# Nanobody mutations against a Streptosporangiaceae LysM domain-containing protein

An exposed isoleucine stood out at this site on a LysM domain-containing protein from Streptosporangiaceae. It lay on a surface of β-strands, in the company of tyrosines, an arginine and a lysine. The binder was a 124-residue nanobody (VHH). All structures and effects on binding were computed, with none measured in the laboratory.

Target sequence: MRTRKWALPAATMLTTALLAGFAPAAYAVPDGCTTSVNGSTAESRCTGGTGQHQVAITVLHVNPSVGYVYNIGPWVSPGQVSSASIPPGTIISIRVNKR

Starting nanobody: QVQLVESGGGMVQPGGSLRLSCAASGFTLSKYLTAWVRRAPGKGPEWVSTIDPDDDDTYYADSVKGRFTISRDNAKNTLYLQMNSLKPEDTALYYCARLEDPGGMPFGVPKIYWGQGTQVTVSS

Here is the predicted structure of the unmutated complex.
Amino acid sequence: MRTRKWALPAATMLTTALLAGFAPAAYAVPDGCTTSVNGSTAESRCTGGTGQHQVAITVLHVNPSVGYVYNIGPWVSPGQVSSASIPPGTIISIRVNKR
Amino acid sequence: QVQLVESGGGMVQPGGSLRLSCAASGFTLSKYLTAWVRRAPGKGPEWVSTIDPDDDDTYYADSVKGRFTISRDNAKNTLYLQMNSLKPEDTALYYCARLEDPGGMPFGVPKIYWGQGTQVTVSS
Repeated sequence: MRTRKWALPAATMLTTALLAGFAPAAYAVPDGCTTSVNGSTAESRCTGGTGQHQVAITVLHVNPSVGYVYNIGPWVSPGQVSSASIPPGTIISIRVNKR
Repeated sequence: QVQLVESGGGMVQPGGSLRLSCAASGFTLSKYLTAWVRRAPGKGPEWVSTIDPDDDDTYYADSVKGRFTISRDNAKNTLYLQMNSLKPEDTALYYCARLEDPGGMPFGVPKIYWGQGTQVTVSS
């Protein structure tokens, strides 16, 4: 499960990390993330942050022998589009994975 | 046992608003991926919105963006769907769903738990 990350602090150059016990999160994740459907393709877009995002979809397949299907797009940086084909069926969920 | 109970549906004129509730029992809502899905008369089910438990980010179908808002009240263990600027095409039976983590199981049998649905009717 991905963890929520601290935003990068607006640190001044003299922060010294003042104290070893005060450390911001190891990295920021993408933010400002949205999903869309373009034809038979699901897409994720994130406007800010750092790290990577990918679109994730859960579909109830039209073929009952298949059942539920999870599909994902590639991991991409903010400002780039992650896209994945939508398997034939009913979309149950579209969301954005972040790392 | 896992239960999801929707409420708050009803009849409303175009342009009106409704807030749907989904009371969860038997599990902690904020630990699971949850969604709203609707089924209009004569149509198959249609995804409406998802809230991610990890960061509380929210996602919407294009048809409802800007009009609907998904939210969660952790103290009440309740999922909400605020629906504004309602249109006749929003008429449907609305279900909430809990999705299991699909990471290892889309080729297995992922579990989806459904509520019974609450009817929303938008008519002039």

Residues were numbered sequentially along each chain, without an antibody scheme. In the starting model, target Ile92 was surrounded by the nanobody's framework residues Trp47 and Trp114 and its CDR3 residues Leu99 and Ile112. CDR3 also covered target Tyr68 and Tyr70, while CDR2 faced the target strand bearing Arg95 and Lys98. Each design was made from, and compared with, the best one so far, called the working design.

## D52E

Lengthening this CDR2 acid with D52E reduced predicted binding. Asp52 had only grazed target Val96, and the glutamate variant could not be placed reliably on the target. So light a contact did not explain the loss.

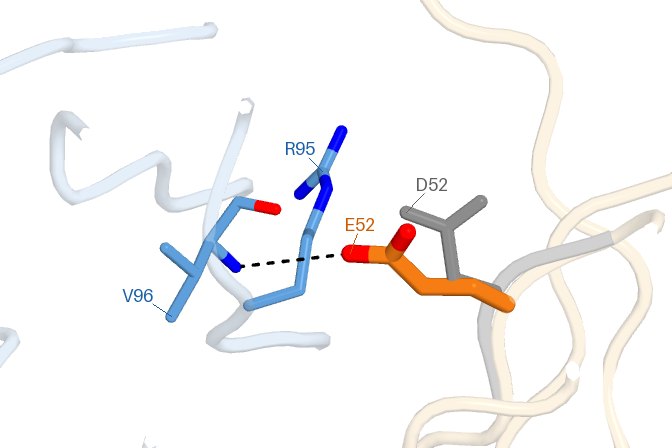
D52E is shown with the old side chain in gray, the new one in orange, and target Arg95 and Val96 in blue. Dashes in these pictures mark polar contacts in a single prediction; the discussion ignores those that don't recur across predictions.

## D52Y, L99H and P102L

The combination of D52Y in CDR2 with L99H and P102L in CDR3 scored far below the start. Leu99 had rested against target Thr58 and Ile92, and Pro102 against target Tyr70. No dependable complex emerged. A polar histidine may have suited the hydrophobic patch poorly, but its effect could not be separated from the others.

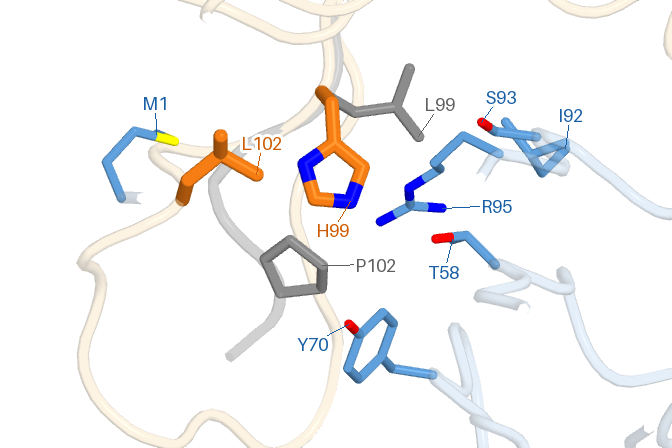
L99H and P102L are overlaid on the earlier pose, near target Thr58, Tyr70 and Ile92.

## Y59V

With Y59V in CDR2, the modelled interface deteriorated sharply. Tyr59 had lain across target Thr35, Arg95 and Val96, and the variant's position was uncertain. A short, branched valine probably could not span the surface that the ring had covered.

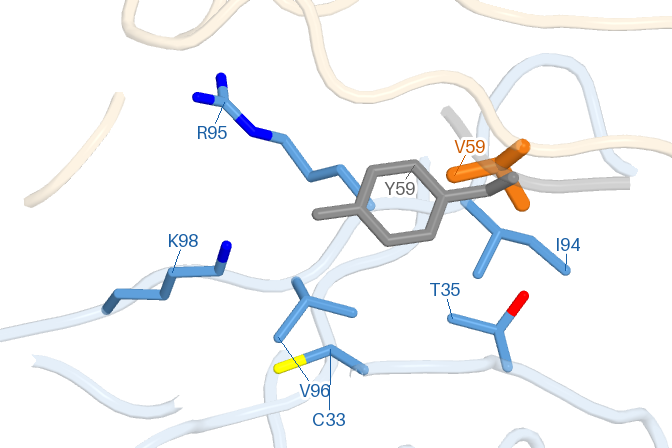
Y59V appears with target Thr35, Arg95, Val96 and Lys98.

## D54I, D101E and P102M

Together, D54I in CDR2 and D101E and P102M in CDR3 improved predicted binding. Positions 54 and 101 made no consistent contact before or after, and Met102 gave up the proline's contact with target Tyr70. Elsewhere, nanobody Tyr59 gained a hydrogen bond to target Lys98. The benefit may have been indirect, and no single mutation could be credited. All three were carried into the working design.

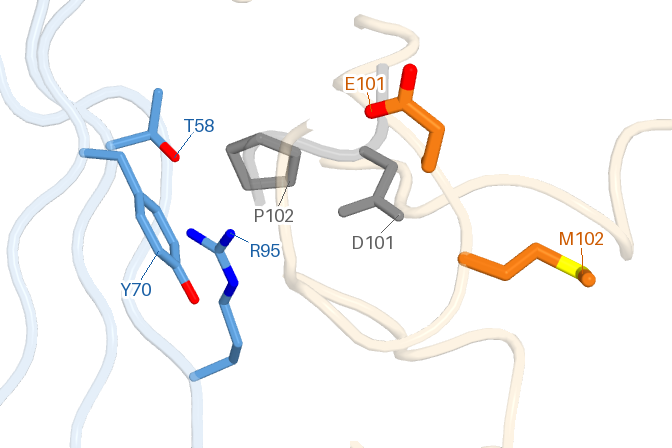
D101E and P102M are drawn with target Thr58, Tyr70 and Arg95.

## Y59Q, P110Y and I112W

The predicted effect of Y59Q, P110Y and I112W was strongly negative. Besides its packing, Tyr59 had hydrogen-bonded to target Lys98 and the backbone of target Val96. In CDR3, Pro110 and Ile112 had both met target Tyr68. The variant had no trustworthy placement, perhaps because it lost a ring in CDR2 while crowding CDR3 with larger ones.

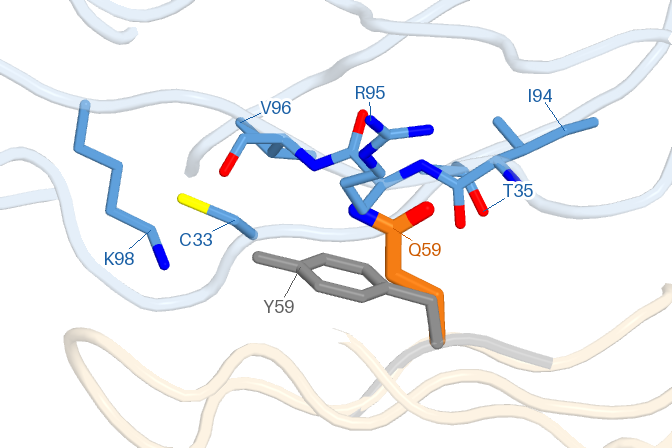
Y59Q is superimposed on the earlier pose beside target Thr35, Arg95, Val96 and Lys98.

## P110G

On its own, P110G scored far below the working design. Where proline had pressed against target Tyr68, glycine only brushed target Val66, Gly67 and Tyr68. The nanobody shifted, so that its Trp47 gained a hydrogen bond to the backbone of target Ile92, while its Tyr59 lost the bond to target Lys98 and its Pro106 left target Tyr70. Removing the ring probably cost both contact surface and loop rigidity.

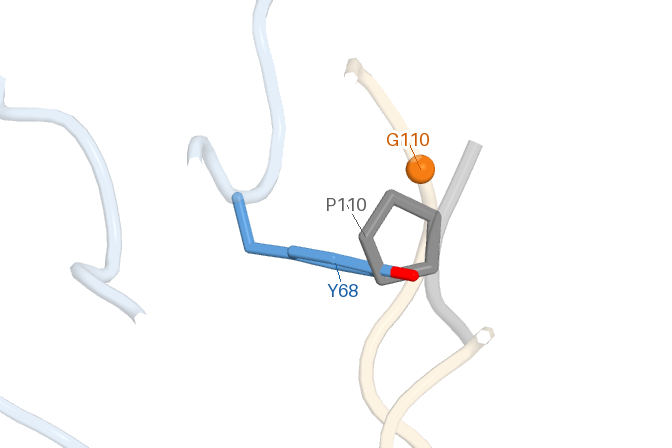
P110G is shown beside target Tyr68.

## D55E

The CDR2 mutation D55E was expected to reduce affinity greatly. Asp55 had formed a salt bridge with target Lys98, and with glutamate no convincing complex was obtained. Because the charge was retained, the result suggested that the reach and geometry of the acid mattered.

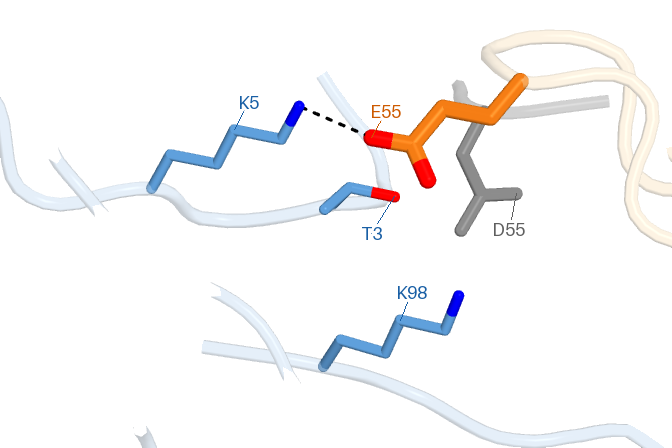
D55E appears with target Thr3, Lys5 and Lys98.

## P106Q, P110I and I112D

Predicted binding fell steeply with the CDR3 mutations P106Q, P110I and I112D. Pro106 had leaned on target Tyr70, Pro110 on target Tyr68, and Ile112 on target Tyr68 and Ile92. The new binding mode was unresolved. Burying an aspartate among nonpolar groups could have been costly, as could loosening the loop by removing its prolines.

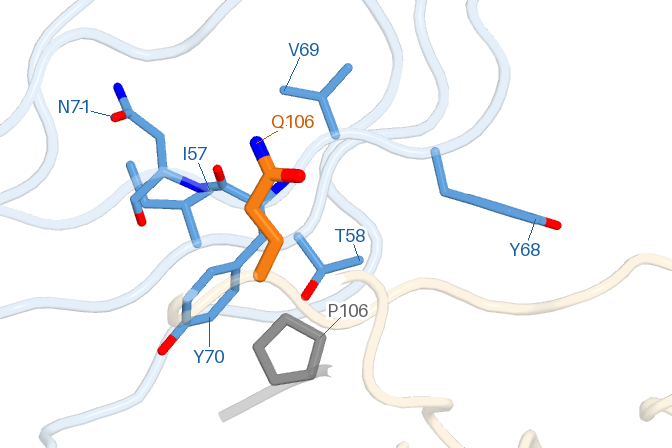
P106Q is overlaid on the earlier pose with target Thr58, Tyr68, Val69 and Tyr70.

## A35I, P106Y and P110W

A design carrying A35I in CDR1, with P106Y and P110W, scored far below the working design. Nanobody Ala35 had just reached target Ile92, and the prolines had sat against target Tyr70 and Tyr68. Every replacement was larger, which made crowding plausible, although the model was too uncertain to show it.

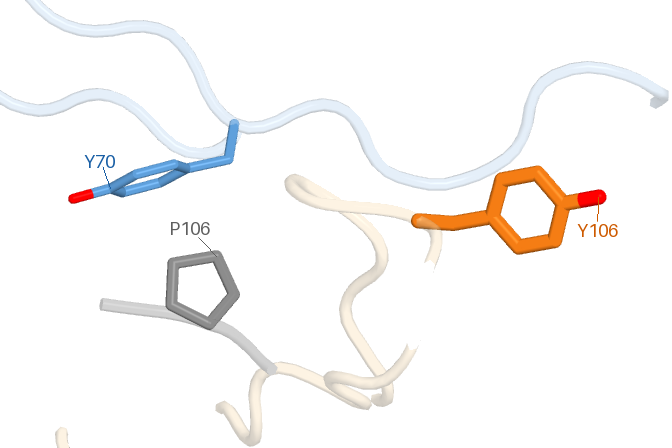
P106Y is placed on the earlier pose next to target Tyr70.

## D55Y

For D55Y, the predicted effect was large and negative. Tyrosine could not reproduce the salt bridge from Asp55 to target Lys98, and the nanobody found no well-defined position. Taken with D55E, this pointed to a need for a side chain that was both short and acidic.

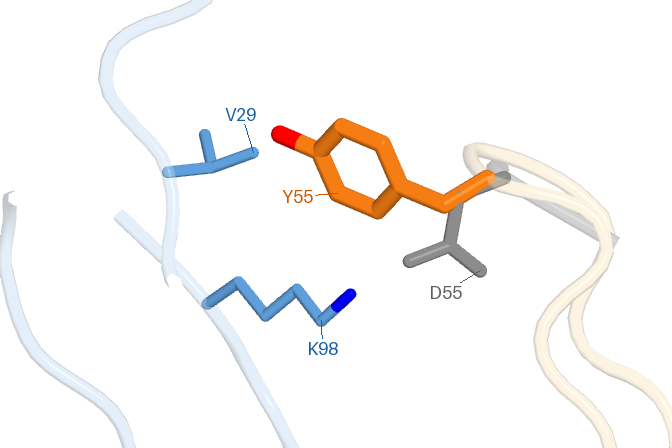
D55Y is drawn with target Val29 and Lys98.

## D55S, P106Q and I112T

The modelled interface deteriorated severely with D55S, P106Q and I112T. These removed the charge facing target Lys98 and put polar groups where Pro106 had met target Tyr70 and Ile112 had met target Tyr68 and Ile92. No reliable arrangement was predicted, and any of the three could have been responsible.

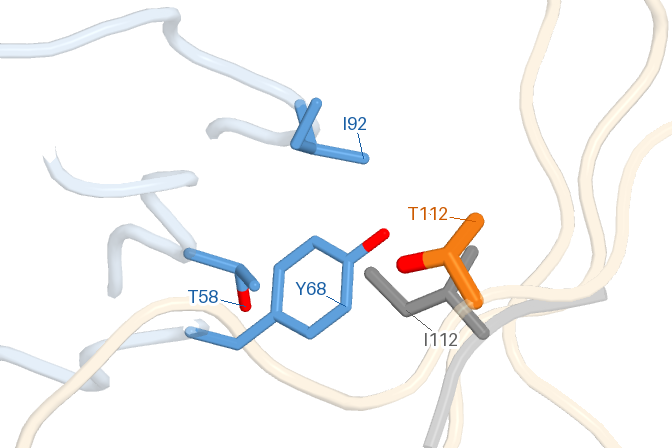
I112T is superimposed on the earlier pose among target Thr58, Tyr68 and Ile92.

## I112V

Trimming a CDR3 side chain with I112V was expected to enhance affinity. Isoleucine had contacted target Tyr68 and Ile92, whereas valine kept to the tyrosine. A lost contact did not itself explain a gain, but the smaller residue, still hydrophobic and β-branched, may have let the loop settle more comfortably. Val112 joined the working design.

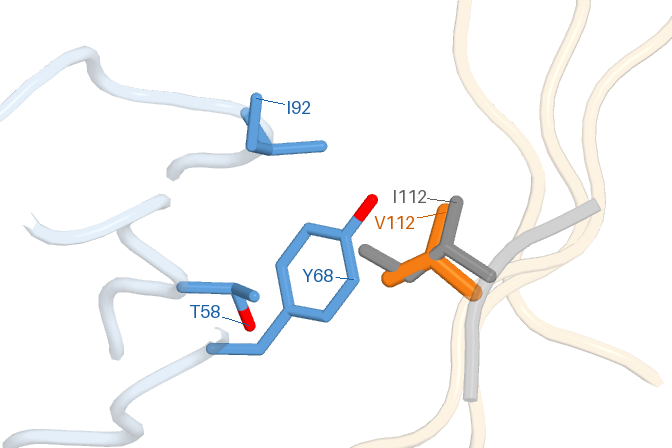
I112V is shown with target Thr58, Tyr68 and Ile92.

## M102P

Restoring the starting proline with M102P improved predicted binding. In the Val112 background, Met102 had come to lie against target Tyr70, and Pro102 did the same. With the partner unchanged, a stiffer CDR3 was a possible reason. The result also hinted that methionine had not driven the earlier gain. Pro102 was kept, alongside Ile54, Glu101 and Val112.

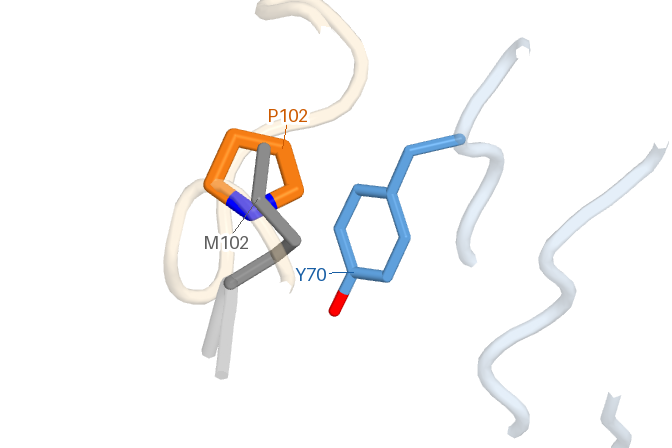
M102P appears beside target Tyr70.

## G103P

At the next CDR3 position, G103P left predicted binding essentially unchanged. Gly103 had only skimmed target Tyr70, and proline made no persistent contact. This peripheral position seemed to tolerate the restraint without profiting from it, and the working design retained glycine.

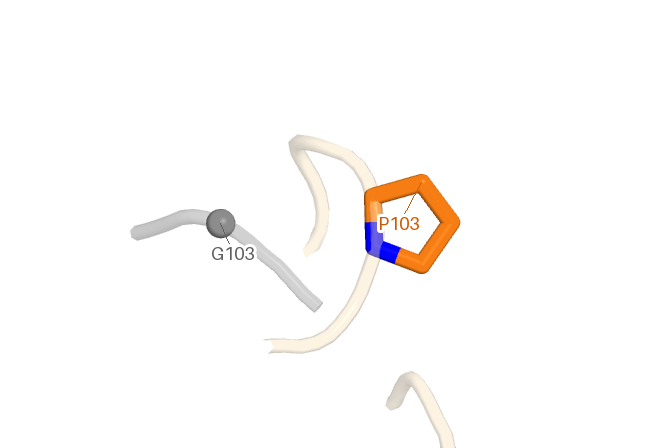
G103P is shown with the old binder overlaid on the new pose and no target residue near enough to draw.

## Y59R

With Y59R, the nanobody scored far below the working design. Arginine lay along target Ile92, Ser93 and Ile94, away from the tyrosine's place on target Thr35, Arg95 and Val96. The whole binder moved: its Leu33 traded target Arg95 for target Thr58 and Ser93, and its framework residues Val37 and Pro45 lost target Ile92 and Thr90, respectively. Repulsion from target Arg95 and Lys98 may have contributed, though loss of the ring would also account for Y59V.

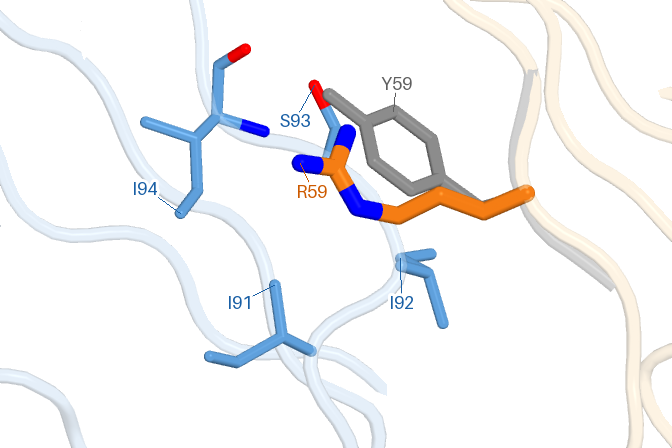
Y59R is drawn with target Ile91, Ile92, Ser93 and Ile94, with the old binder overlaid on the new pose.

## P106L, P110N and V112I

Combining P106L, P110N and V112I greatly reduced predicted binding. By this stage Pro106 had no stable partner, while Pro110 nestled against target Thr58, Tyr68, Val69 and Tyr70. Leu106 picked up target Ile72 and Ile112 regained target Ile92, but Asn110 kept only a glancing contact with target Tyr68. The loss at 110 was a likely contributor, as was undoing the favorable valine.

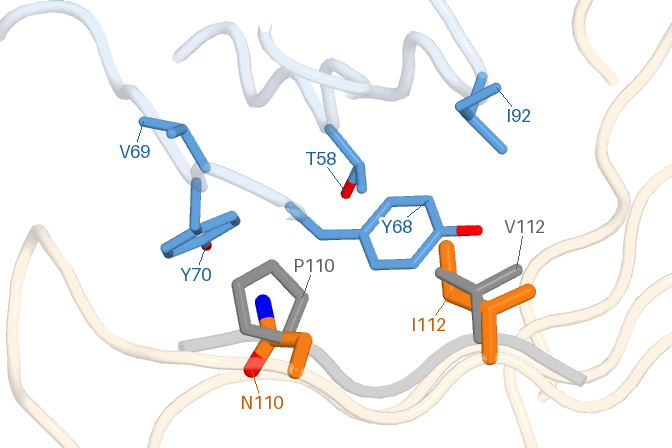
P110N and V112I appear with target Thr58, Tyr68, Val69, Tyr70 and Ile92.

## D57Y, L99Q and G103V

The set D57Y, L99Q and G103V had a strongly negative predicted effect. Asp57 in CDR2 had been salt-bridged to target Lys98, Leu99 had covered target Thr58 and Ile92, and Gly103 had been marginal. The variant could not be positioned with confidence. Losing the charge pair or the nonpolar cover could explain this, but neither was tested alone.

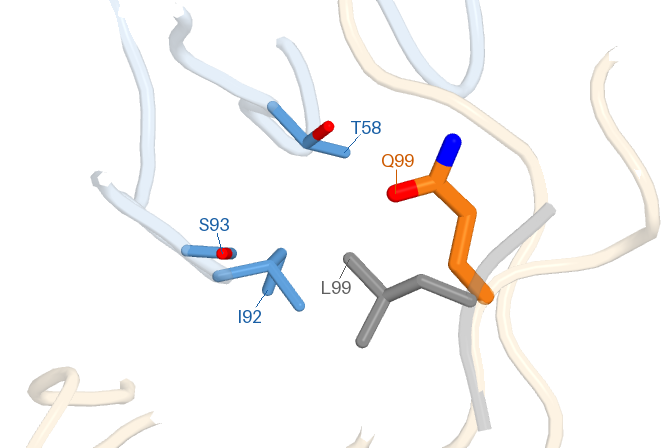
L99Q is overlaid on the earlier pose near target Thr58, Ile92 and Ser93.

## P110V

The single mutation P110V was expected to reduce affinity. Valine kept the proline's contacts with target Tyr68, Val69 and Tyr70 and added a main-chain hydrogen bond to target Tyr68, but it no longer reached target Thr58. The nanobody shifted, gaining some contacts while its Val37, Pro45 and Trp47 lost target Ile92, Thr90 and Ile91, respectively. A compact hydrophobic residue appeared to be only a partial substitute for proline.

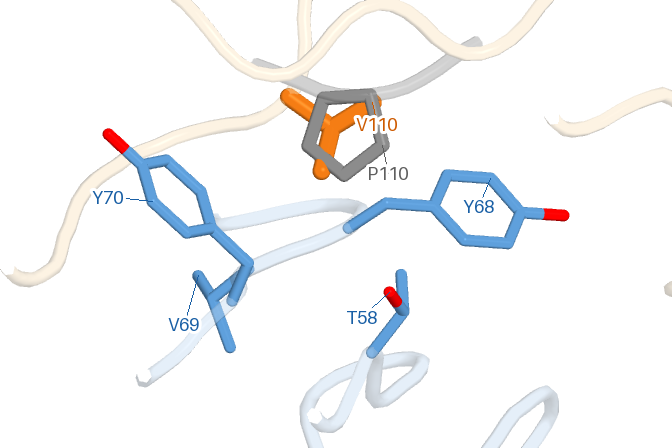
P110V is shown with target Thr58, Tyr68, Val69 and Tyr70.

## P110Q

With P110Q, the modelled interface deteriorated greatly. Glutamine held none of the proline's contacts around target Tyr68. Nanobody Trp114 moved against that tyrosine, but Asp52 lost a salt bridge that it had by then formed with target Arg95, and Leu99 parted from target Ile92. A flexible polar side chain apparently fitted this patch poorly, with effects reaching as far as CDR2.

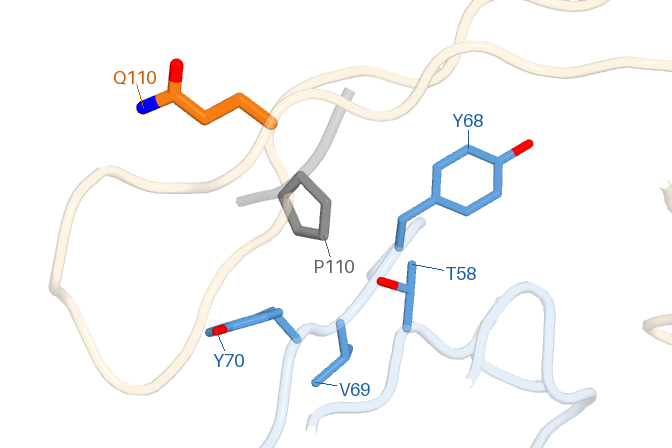
P110Q is drawn with target Thr58, Tyr68, Val69 and Tyr70.

## D54I, D101E and I112V together

The best design was the one obtained after M102P. It differed from the start by D54I, D101E and I112V, scored far above it, and had a confidently predicted interface.

Final nanobody: QVQLVESGGGMVQPGGSLRLSCAASGFTLSKYLTAWVRRAPGKGPEWVSTIDPIDDDTYYADSVKGRFTISRDNAKNTLYLQMNSLKPEDTALYYCARLEEPGGMPFGVPKVYWGQGTQVTVSS

In this model, Glu101 lay against target Tyr70, hydrogen-bonded to it, and joined Asp52 in pairing with target Arg95. These contacts had not been evident when the glutamate was introduced, and its contribution was never isolated. Ile54 still had no steady partner on the target.

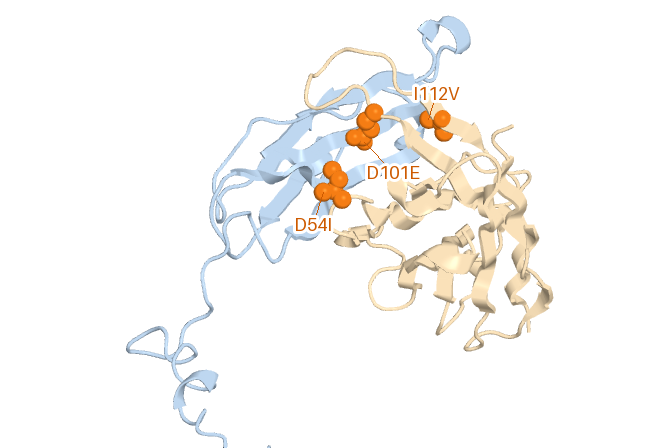
The whole final complex is shown with the target in pale blue, the nanobody in pale orange, and the side chains changed by D54I, D101E and I112V as orange spheres.

## What the predictions favored

The predictions favored a hydrophobic center, with nanobody Val37, Trp47, Leu99 and Trp114 around target Ile92. Next to it they favored acids facing the target's basic residues: Asp55 and Asp57 at target Lys98, and Asp52 and Glu101 at target Arg95. Single mutations supported the short aspartate at 52 and 55, and the tyrosine ring at 59 across target Thr35, Arg95 and Val96. The case for Asp57 and Leu99 rested on contacts and combined mutations, and that for the framework on contacts alone.

Against target Tyr68 and Tyr70, the models preferred compact, nonpolar CDR3 side chains: proline over every alternative tried at 110, proline over methionine at 102, and valine over isoleucine at 112. On this evidence, the changes to avoid were lengthening the acids at 52 and 55, removing the charge at 55, giving up the ring at 59, and replacing Pro110, especially with a flexible or polar residue.